Researcher: The target is cob(I)alamin adenosyltransferase from unclassified Lachnospiraceae.

Target sequence: MVHIYYGNGKGKTTAATGLALRAASRGYQVLFVQFLKDGTSGEIACLRKMDGVDVLTQKGSYPFFSSMTEEQKEAAAKEYSDLADKGLLFLKEEGKAKRLLVLDEVLHAIRYHLLPEERLLELLSYSNETREIVLTGYNPSERILSAADYITEMQKVRHPYDVGITSREGIEW

Starting nanobody, numbered sequentially along its chain: QVQLQESGGGLVQPGGSLRLSCAASGTISTPFLMGWYRQAPGKERELVASIFGKGNTNYAESVEGRFTISRDNVKNTLYLQMNSLKPEDTAMYYCRDLYYDSWGQGTQVTVSS

Predicted complex (target, then binder):
């Protein structure tokens, strides 16, 4: 089945991480793929240490999308295409093991045109009862929404940055 | 790029054992997802076993309980221990690194009385 956590609120990656933990505890093989992040958050280090969980992140270091050169965009697009290929191979492999693929921030990568939407839709076509797929980000297209079985929107109601409190270790990163 | 070299194939009687090895070389990081595939004459290449991440394994139903996949991350070597071999296990066996999308050249296994 396909799961989407989207919206402008906090909790998307946290929810996906929690589902990865639950699935691994029940014998799922988990591949956690992260787009667009620098890989320094504490949950990534913990996920890499978990039995039954493996993590793929970008190897390159890139500035915010608005500051990327065309060469940096091409390099990022190539890396994200390679991450999607590995996700696809992970879903297509036959066997008894149940698998969960997490595509963290993939909806942002599509929004920035660093991954074609058709590549994501191809991945989603391999979902079934033994192949779970989780997407995070915001502004999913109607085509992506129509392919999902679980859809959860995280709407911001209140956030500490509105009163001058910035990112905190262990909470935002 | 990664280069893969299989070894350990040969002729064996039914009920016998073989251990296949796949040495990885070249400019690589620690392998992420690797597998053994086989191709019998006139058939398509099929998955035999794969190993994911820190030691999560996946087996074709036809080999489960008889074959064991493992790897040595220090030596960058993938293994397939094949026990209780049957004539239907006769095939060319290939090592694959799915992270680099690379194949070895294969090693022949023949199970014949």
């Amino acid at each position: 089945m396909v799961h989407i956590y989207y919206g402008n609120g906090k909790g998307k990656t946290t929810a996906a991480t929690g589902l990865a933990l639950r699935a691994a505890s029940r014998g799922y093989q988990v591949l956690f793929v992260q787009f667009l992040k620098d890989g320094t958050s504490g949950e990534i280090a913990c996920l890499r240490k978990m039995d039954g969980v493996d993590v793929l992140t970008q190897k390159g270091s890139y500035p915010f999308f608005s500051s990327m050169t065309e060469e940096q965009k091409e390099a990022a697009a190539k890396e994200y295409s390679d991450l999607a290929d590995k996700g696809l191979l992970f879903l297509k492999e036959e066997g008894k093991a149940k698998r969960l693929l997490v595509l963290d921030e993939v909806l942002h990568a599509i929004r920035y045109h660093l991954l074609p939407e058709e590549r994501l839709l191809e991945l989603l076509s391999y979902s079934n009862e033994t192949r779970e797929i989780v997407l995070t980000g915001y502004n999913p297209s109607e085509r992506i929404l129509s392919a999902a079985d679980y859809i959860t929107e995280m709407q911001k109601v209140r956030h500490p940055y509105d009163v001058g409190i910035t990112s905190r270790e262990g909470i935002e990163w | 790029q990664v280069q893969l070299q299989e070894s350990g194939g040969g002729l064996v009687q039914p009920g016998g054992s073989l251990r296949l090895s796949c040495a990885a070389s070249g400019t690589i990081s620690t392998p992420f997802l690797m597998g053994w595939y086989r191709q019998a004459p006139g058939k398509e290449r099929e998955l035999v076993a794969s190993i994911f991440g820190k030691g999560n394994t996946n087996y074709a139903e036809s080999v489960e309980g008889r074959f064991t996949i493992s790897r040595d991350n220090v030596k960058n070597t993938l293994y397939l221990q094949m026990n209780s071999l049957k004539p239907e296990d006769t095939a060319m066996y290939y090592c694959r690194d799915l992270y680099y999308d690379s194949w070895g050249q294969g090693t022949q296994v023949t199970v014949s009385s």

Modeller: All structures and binding effects here are computed predictions, not measurements.

Researcher: Would changing the binder's Tyr99 to Glu, in CDR3, make binding weaker or stronger?

Modeller: Weaker, by prediction, so the starting design remains the current lead. Tyr99 lies against the target's Lys59 and Lys86 and hydrogen-bonds to Lys59. An acid might seem suited to those lysines, but the variant cannot be placed reliably. The ring's packing may matter more than charge.

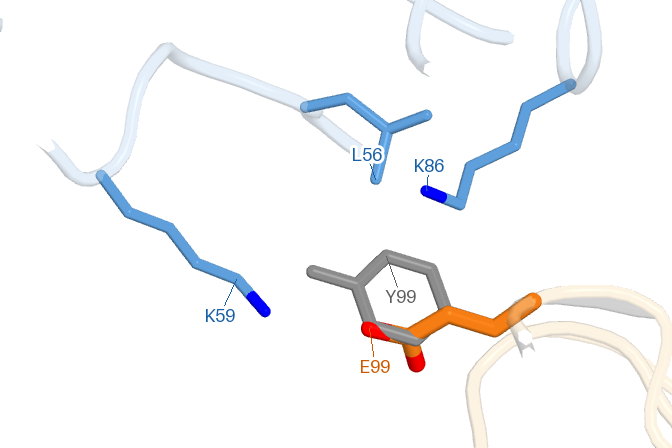
Tyr99 to Glu, overlaid on the earlier pose, with the old side chain gray, the new one orange and target Leu56, Lys59 and Lys86 blue. Dashes in these pictures mark polar contacts in a single prediction; the text counts only contacts that most of the models share.

Researcher: How would you describe the impact of Gly53 to Ser, in the binder's CDR2?

Modeller: Strongly positive in the predictions, and this becomes the current lead. Glycine only grazes target Asp54, whereas serine's small hydroxyl hydrogen-bonds to it. Binder Tyr59 also gains a backbone bond with target Lys96, though binder Lys54 loses its bond to target Met50.

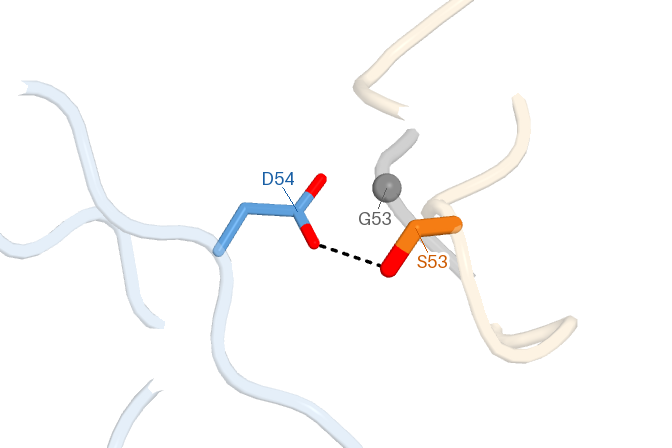
Gly53 to Ser, beside target Asp54.

Researcher: Sort the binder's Phe32 to Lys, in CDR1, into a bin: stronger, weaker or no change.

Modeller: A much weaker binder, as modelled. Phe32 rests on the target's Leu31, Asp54 and Leu56, and with lysine no dependable pose emerges. A charged group probably suits the leucines poorly, despite the nearby acid.

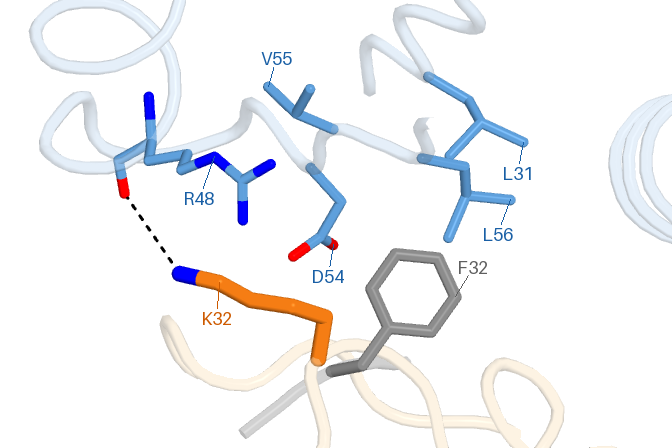
Phe32 to Lys, near target Leu31, Asp54 and Leu56.

Researcher: Would Phe32 to Val bind more weakly than the current lead, or more strongly?

Modeller: Far more weakly, the prediction says, again without a trustworthy pose. Being hydrophobic is apparently not enough, and valine may be too short to cover the patch under the ring.

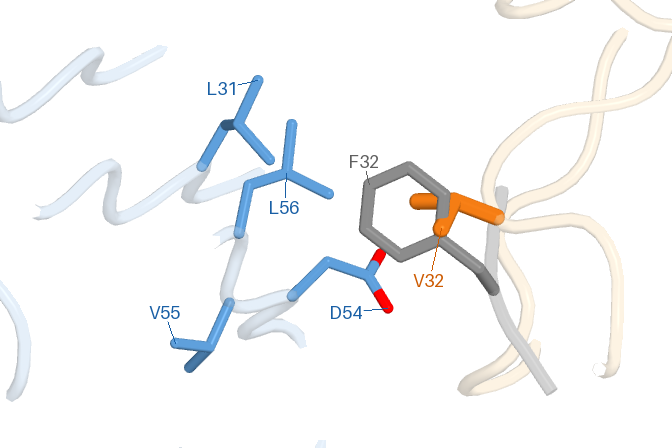
Phe32 to Val, near target Leu31, Asp54 and Leu56.

Researcher: What is the impact of Leu33 to Tyr, also in CDR1?

Modeller: Predicted to be negligible, so leucine stays. The backbone bond to target Asp54 persists, and tyrosine adds packing on target Phe90 and hydrogen bonds to target Glu93 and Arg99. However, binder Ser50 loses its bond to Glu93 and binder Tyr59 its bond to target Lys96, which may cancel the gains.

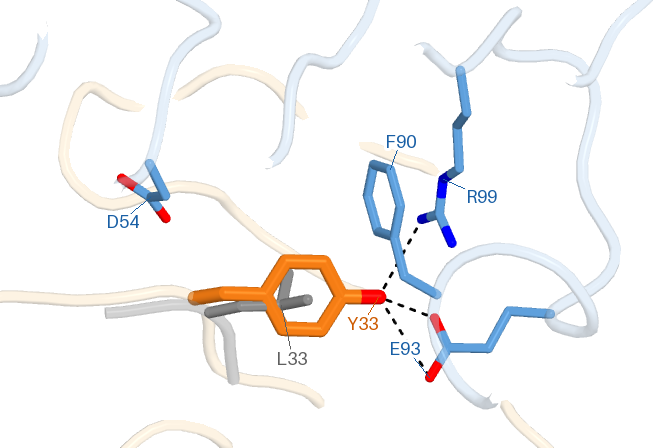
Leu33 to Tyr, with target Asp54, Phe90, Glu93 and Arg99.

Researcher: Which bin takes the binder's Lys54 to Trp, in CDR2: stronger, weaker or unchanged?

Modeller: Much weaker, by prediction. The lysine hydrogen-bonds to the target backbone at Arg48 and Val53 and lies along Lys49 and Asp51. The tryptophan variant has no reliable placement, perhaps because a bulky ring cannot reach backbone carbonyls as a flexible amine can.

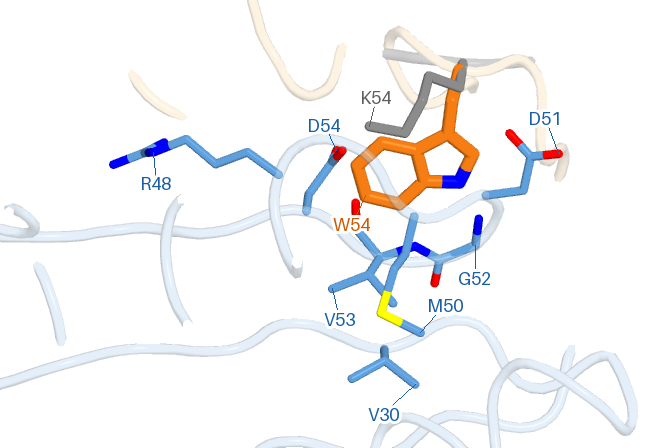
Lys54 to Trp, overlaid on the earlier pose near target Arg48, Asp51 and Val53.

Researcher: Would Thr57 to Gln, in the same loop, weaken or strengthen binding?

Modeller: Probably neither; the predictions are roughly equal, and threonine stays. Both residues bond to target Gln29 through their own backbone, which may be why the side chain matters little.

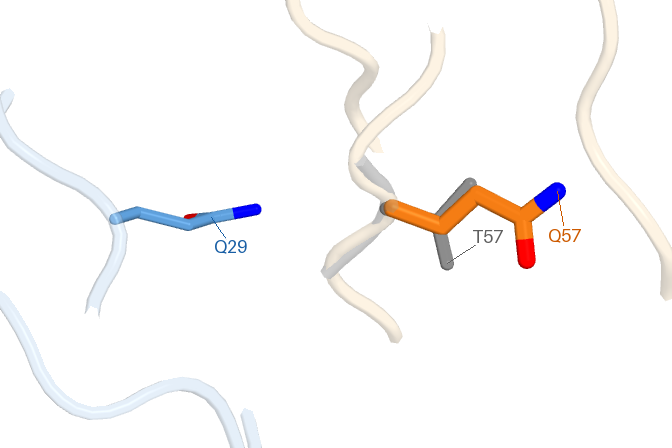
Thr57 to Gln, beside target Gln29.

Researcher: How does the binder's Ser53 to Lys affect binding?

Modeller: The computed effect is strongly negative. Serine hydrogen-bonds to target Asp54, and although lysine could in principle pair with that acid, its complex is too uncertain to read. Glycine and serine both fare better, suggesting that room is limited.

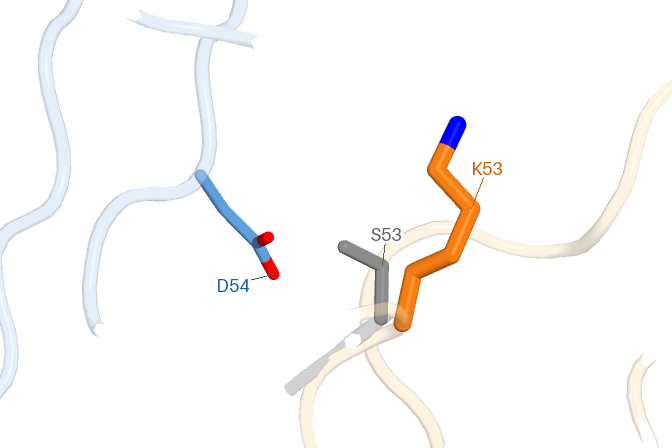
Ser53 to Lys, overlaid on the earlier pose beside target Asp54.

Researcher: Sort Leu98 to Tyr, in CDR3: stronger binder, weaker binder or no change.

Modeller: A much stronger binder, as predicted, and it becomes the current lead, keeping Ser53. Leucine touches only target Leu89. Tyrosine preserves that contact and reaches target Glu93, packing against it and forming a hydrogen bond. A ring tipped with a hydroxyl seems well matched to a nonpolar patch beside an acid. Binder Ser53 and Asn56 also gain backbone bonds to target Asp54 and Gln29, respectively.

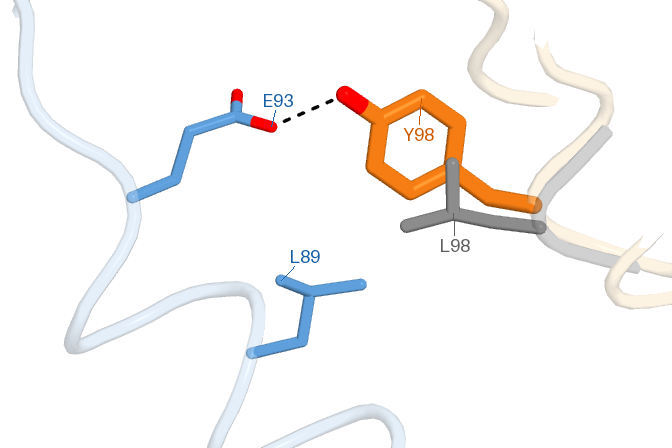
Leu98 to Tyr, with target Leu89 and Glu93.

Researcher: Would Tyr98 to Val at that position bind more weakly or more strongly?

Modeller: Far more weakly in the model. Valine still meets target Leu89 but loses Glu93, and binder Leu33 loses its backbone bond to target Asp54. As with leucine, touching Leu89 alone appears to leave much of the site unused.

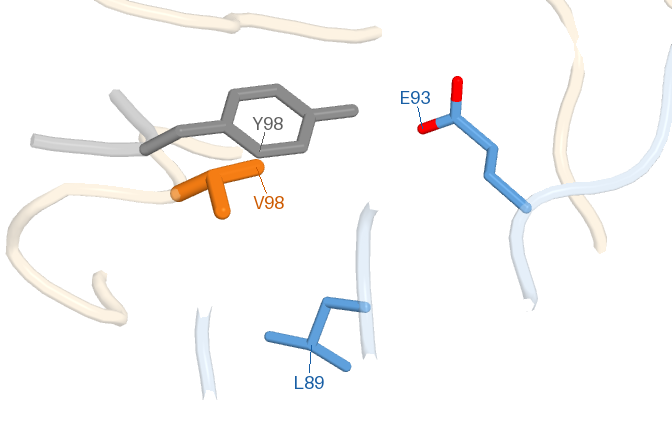
Tyr98 to Val, with target Leu89 and Glu93.

Researcher: How would you describe the impact of the binder's Phe52 to Trp, in CDR2?

Modeller: Strongly negative, by prediction. Phenylalanine sits against the target's Gln29, Val30, Gly52, Val53, Asp54 and Phe90. Tryptophan keeps only Gln29 and Phe90, picking up Glu93 as the binder shifts. Binder Phe32 and Leu33 lose hold of target Asp54, and binder Tyr37 loses its bond to target Glu93. The larger ring probably does not fit.

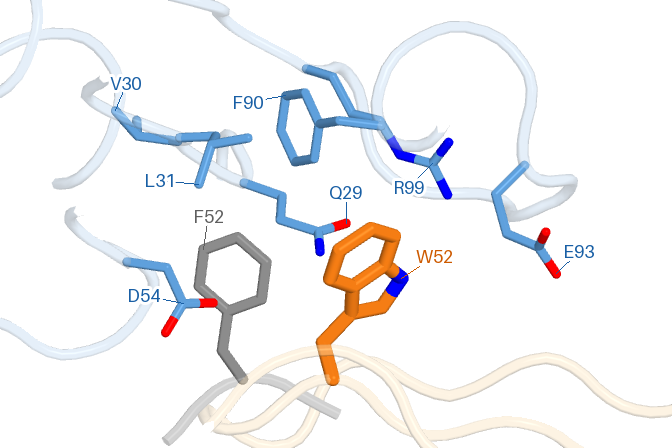
Phe52 to Trp, among target Gln29, Val30, Asp54, Phe90 and Glu93.

Researcher: And which bin for Phe52 to Met: stronger, weaker or unchanged?

Modeller: Stronger in the predictions, so Met52 joins Ser53 and Tyr98 in the current lead. Methionine keeps the ring's contacts except target Phe90, which binder Leu33 now touches. Binder Ser50 trades its bond to target Glu93 for one to Gln29. A flexible hydrophobic chain may settle against these target strands more easily than either ring.

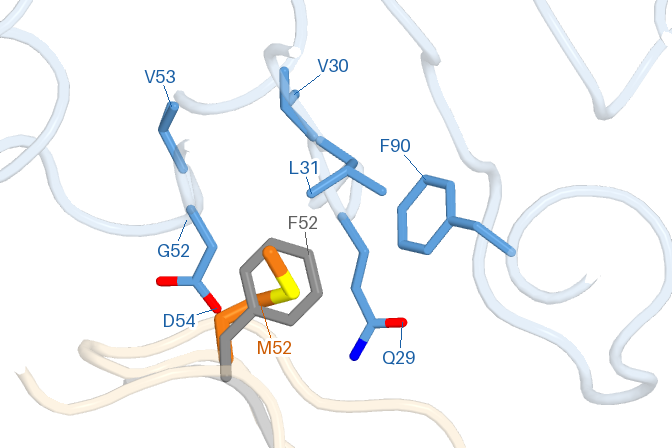
Phe52 to Met, among target Gln29, Val30, Gly52, Val53, Asp54 and Phe90.

Researcher: Would Asn58 to Leu, in CDR2, bind more weakly than that, or more strongly?

Modeller: More weakly, as modelled. Asparagine hydrogen-bonds to the backbone of a target loop at Glu94, Lys96 and Ala97. Leucine lies against target Glu93, Gly95, Ala97 and Arg99 but cannot form those bonds, and packing alone seems a poor replacement.

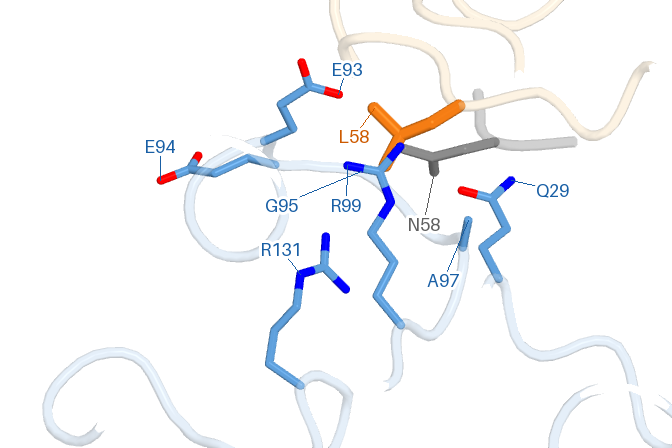
Asn58 to Leu, near target Glu93, Glu94, Gly95, Ala97 and Arg99.

Researcher: What impact does the binder's Arg96 to Tyr, in CDR3, have?

Modeller: Negligible, by prediction, and arginine stays. Either side chain leans on target Leu89, so this step leaves the contact essentially as it is.

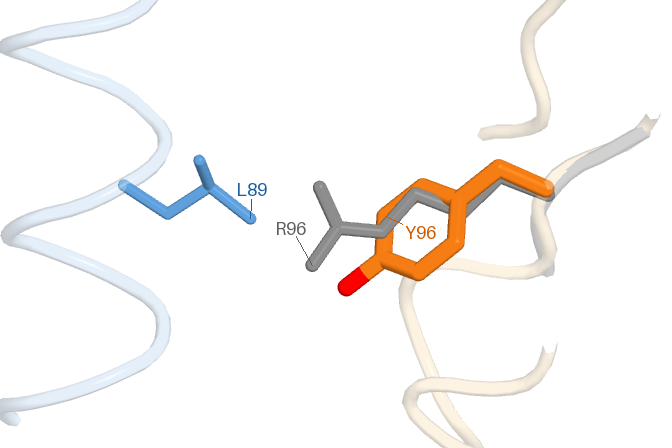
Arg96 to Tyr, beside target Leu89.

Researcher: Sort the binder's Lys54 to Glu: stronger, weaker or no change.

Modeller: Predicted weaker. In the current lead, lysine bonds to the backbone of target Lys49, pairs its own backbone with target Gly52 and touches target Asp51. Glutamate retains only the Asp51 contact. Its side chain cannot donate a hydrogen bond and brings negative charge near an acid, which plausibly outweighs the bonds gained elsewhere in CDR2.

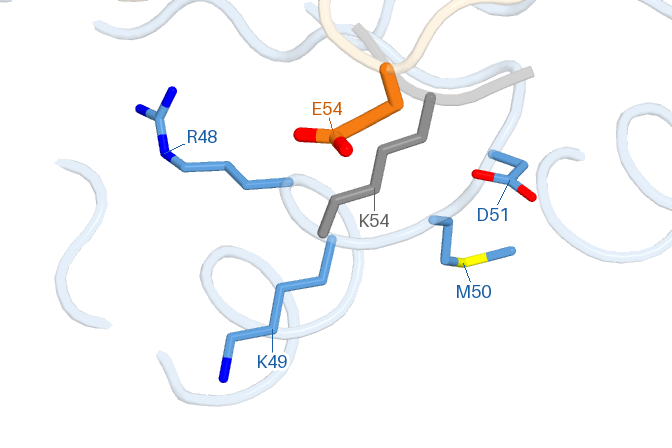
Lys54 to Glu, near target Arg48, Lys49, Met50 and Asp51.

Researcher: Would the binder's Tyr99 to Trp make binding weaker or stronger?

Modeller: Probably neither; computed binding is about equal, so tyrosine stays. Tyrosine now touches target Leu56 and Lys59. Tryptophan keeps Leu56, gives up Lys59 and bonds through its backbone to target Lys86. Given the earlier glutamate result, an aromatic surface may be what counts.

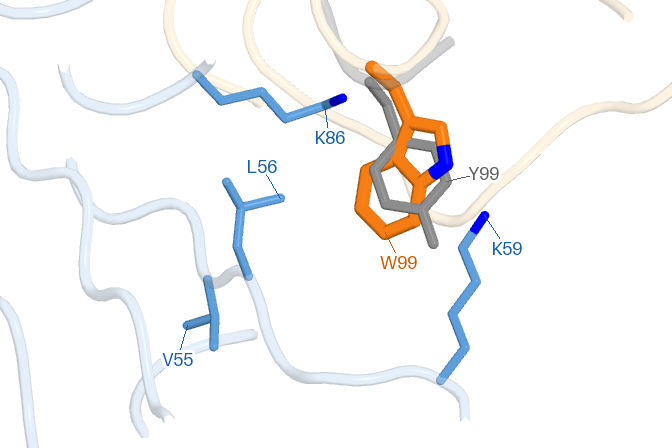
Tyr99 to Trp, with target Leu56, Lys59 and Lys86.

Researcher: How would you describe the impact of the binder's Phe32 to Leu?

Modeller: Strongly negative in the model. Leucine keeps the contact with target Asp54 but misses Leu31 and Leu56. Together with lysine and valine, it suggests that spanning those target leucines takes a broad, flat ring.

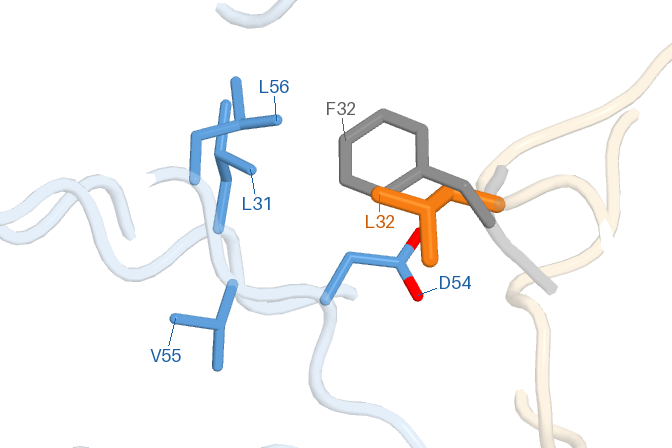
Phe32 to Leu, near target Leu31, Asp54 and Leu56.

Researcher: With Met52 and Tyr98 now in the binder, which bin takes Leu33 to Tyr?

Modeller: No predicted change, so leucine stays. Both residues touch target Phe90 and make the backbone bond to target Asp54, so the ring seems to add little.

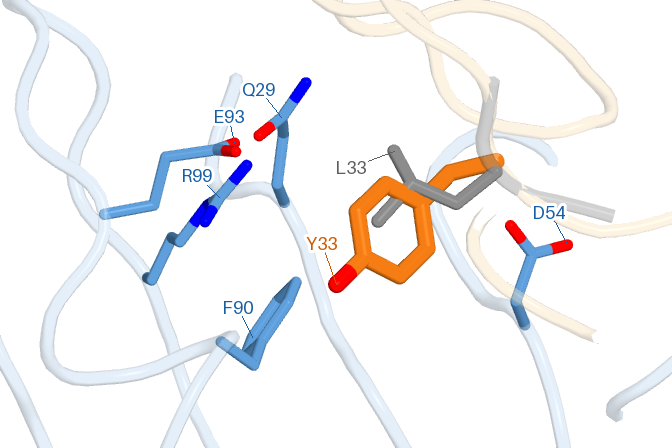
Leu33 to Tyr, with target Gln29, Asp54, Phe90, Glu93 and Arg99.

Researcher: Which design comes out best overall?

Modeller: The one with three substitutions: Phe52 to Met, Gly53 to Ser and Leu98 to Tyr. It is predicted to bind far better than the start, with a confidently modelled interface.

Its sequence: QVQLQESGGGLVQPGGSLRLSCAASGTISTPFLMGWYRQAPGKERELVASIMSKGNTNYAESVEGRFTISRDNVKNTLYLQMNSLKPEDTAMYYCRDYYYDSWGQGTQVTVSS

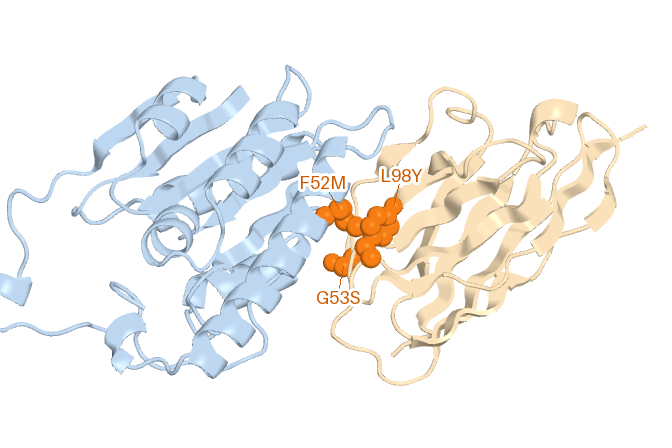
The final complex, with the target pale blue, the binder pale orange and side chains that differ from the start as orange spheres.

Researcher: What does this target want from a binder?

Modeller: Around the target's Asp54 and the neighbouring strands, the predictions favor a close fit: phenylalanine at binder position 32, flexible methionine at 52 and a small hydrogen-bonding serine at 53. For the target's exposed backbone, they favor slender hydrogen-bond donors, lysine at binder position 54 and asparagine at 58. In CDR3, they favor tyrosine at 98, bridging target Leu89 and Glu93, and an aromatic residue at 99. Binder positions 33, 57 and 96 tolerate the substitutions tried, without benefit.

On the binder, the predictions argue against losing the rings at 32 and 98, adding bulk at 52 to 54, placing an acid at 54 or 99, and making 58 nonpolar. An opposite charge nearby on the target is not enough reason to introduce a charged residue, since size and hydrogen-bond fit appear to matter more.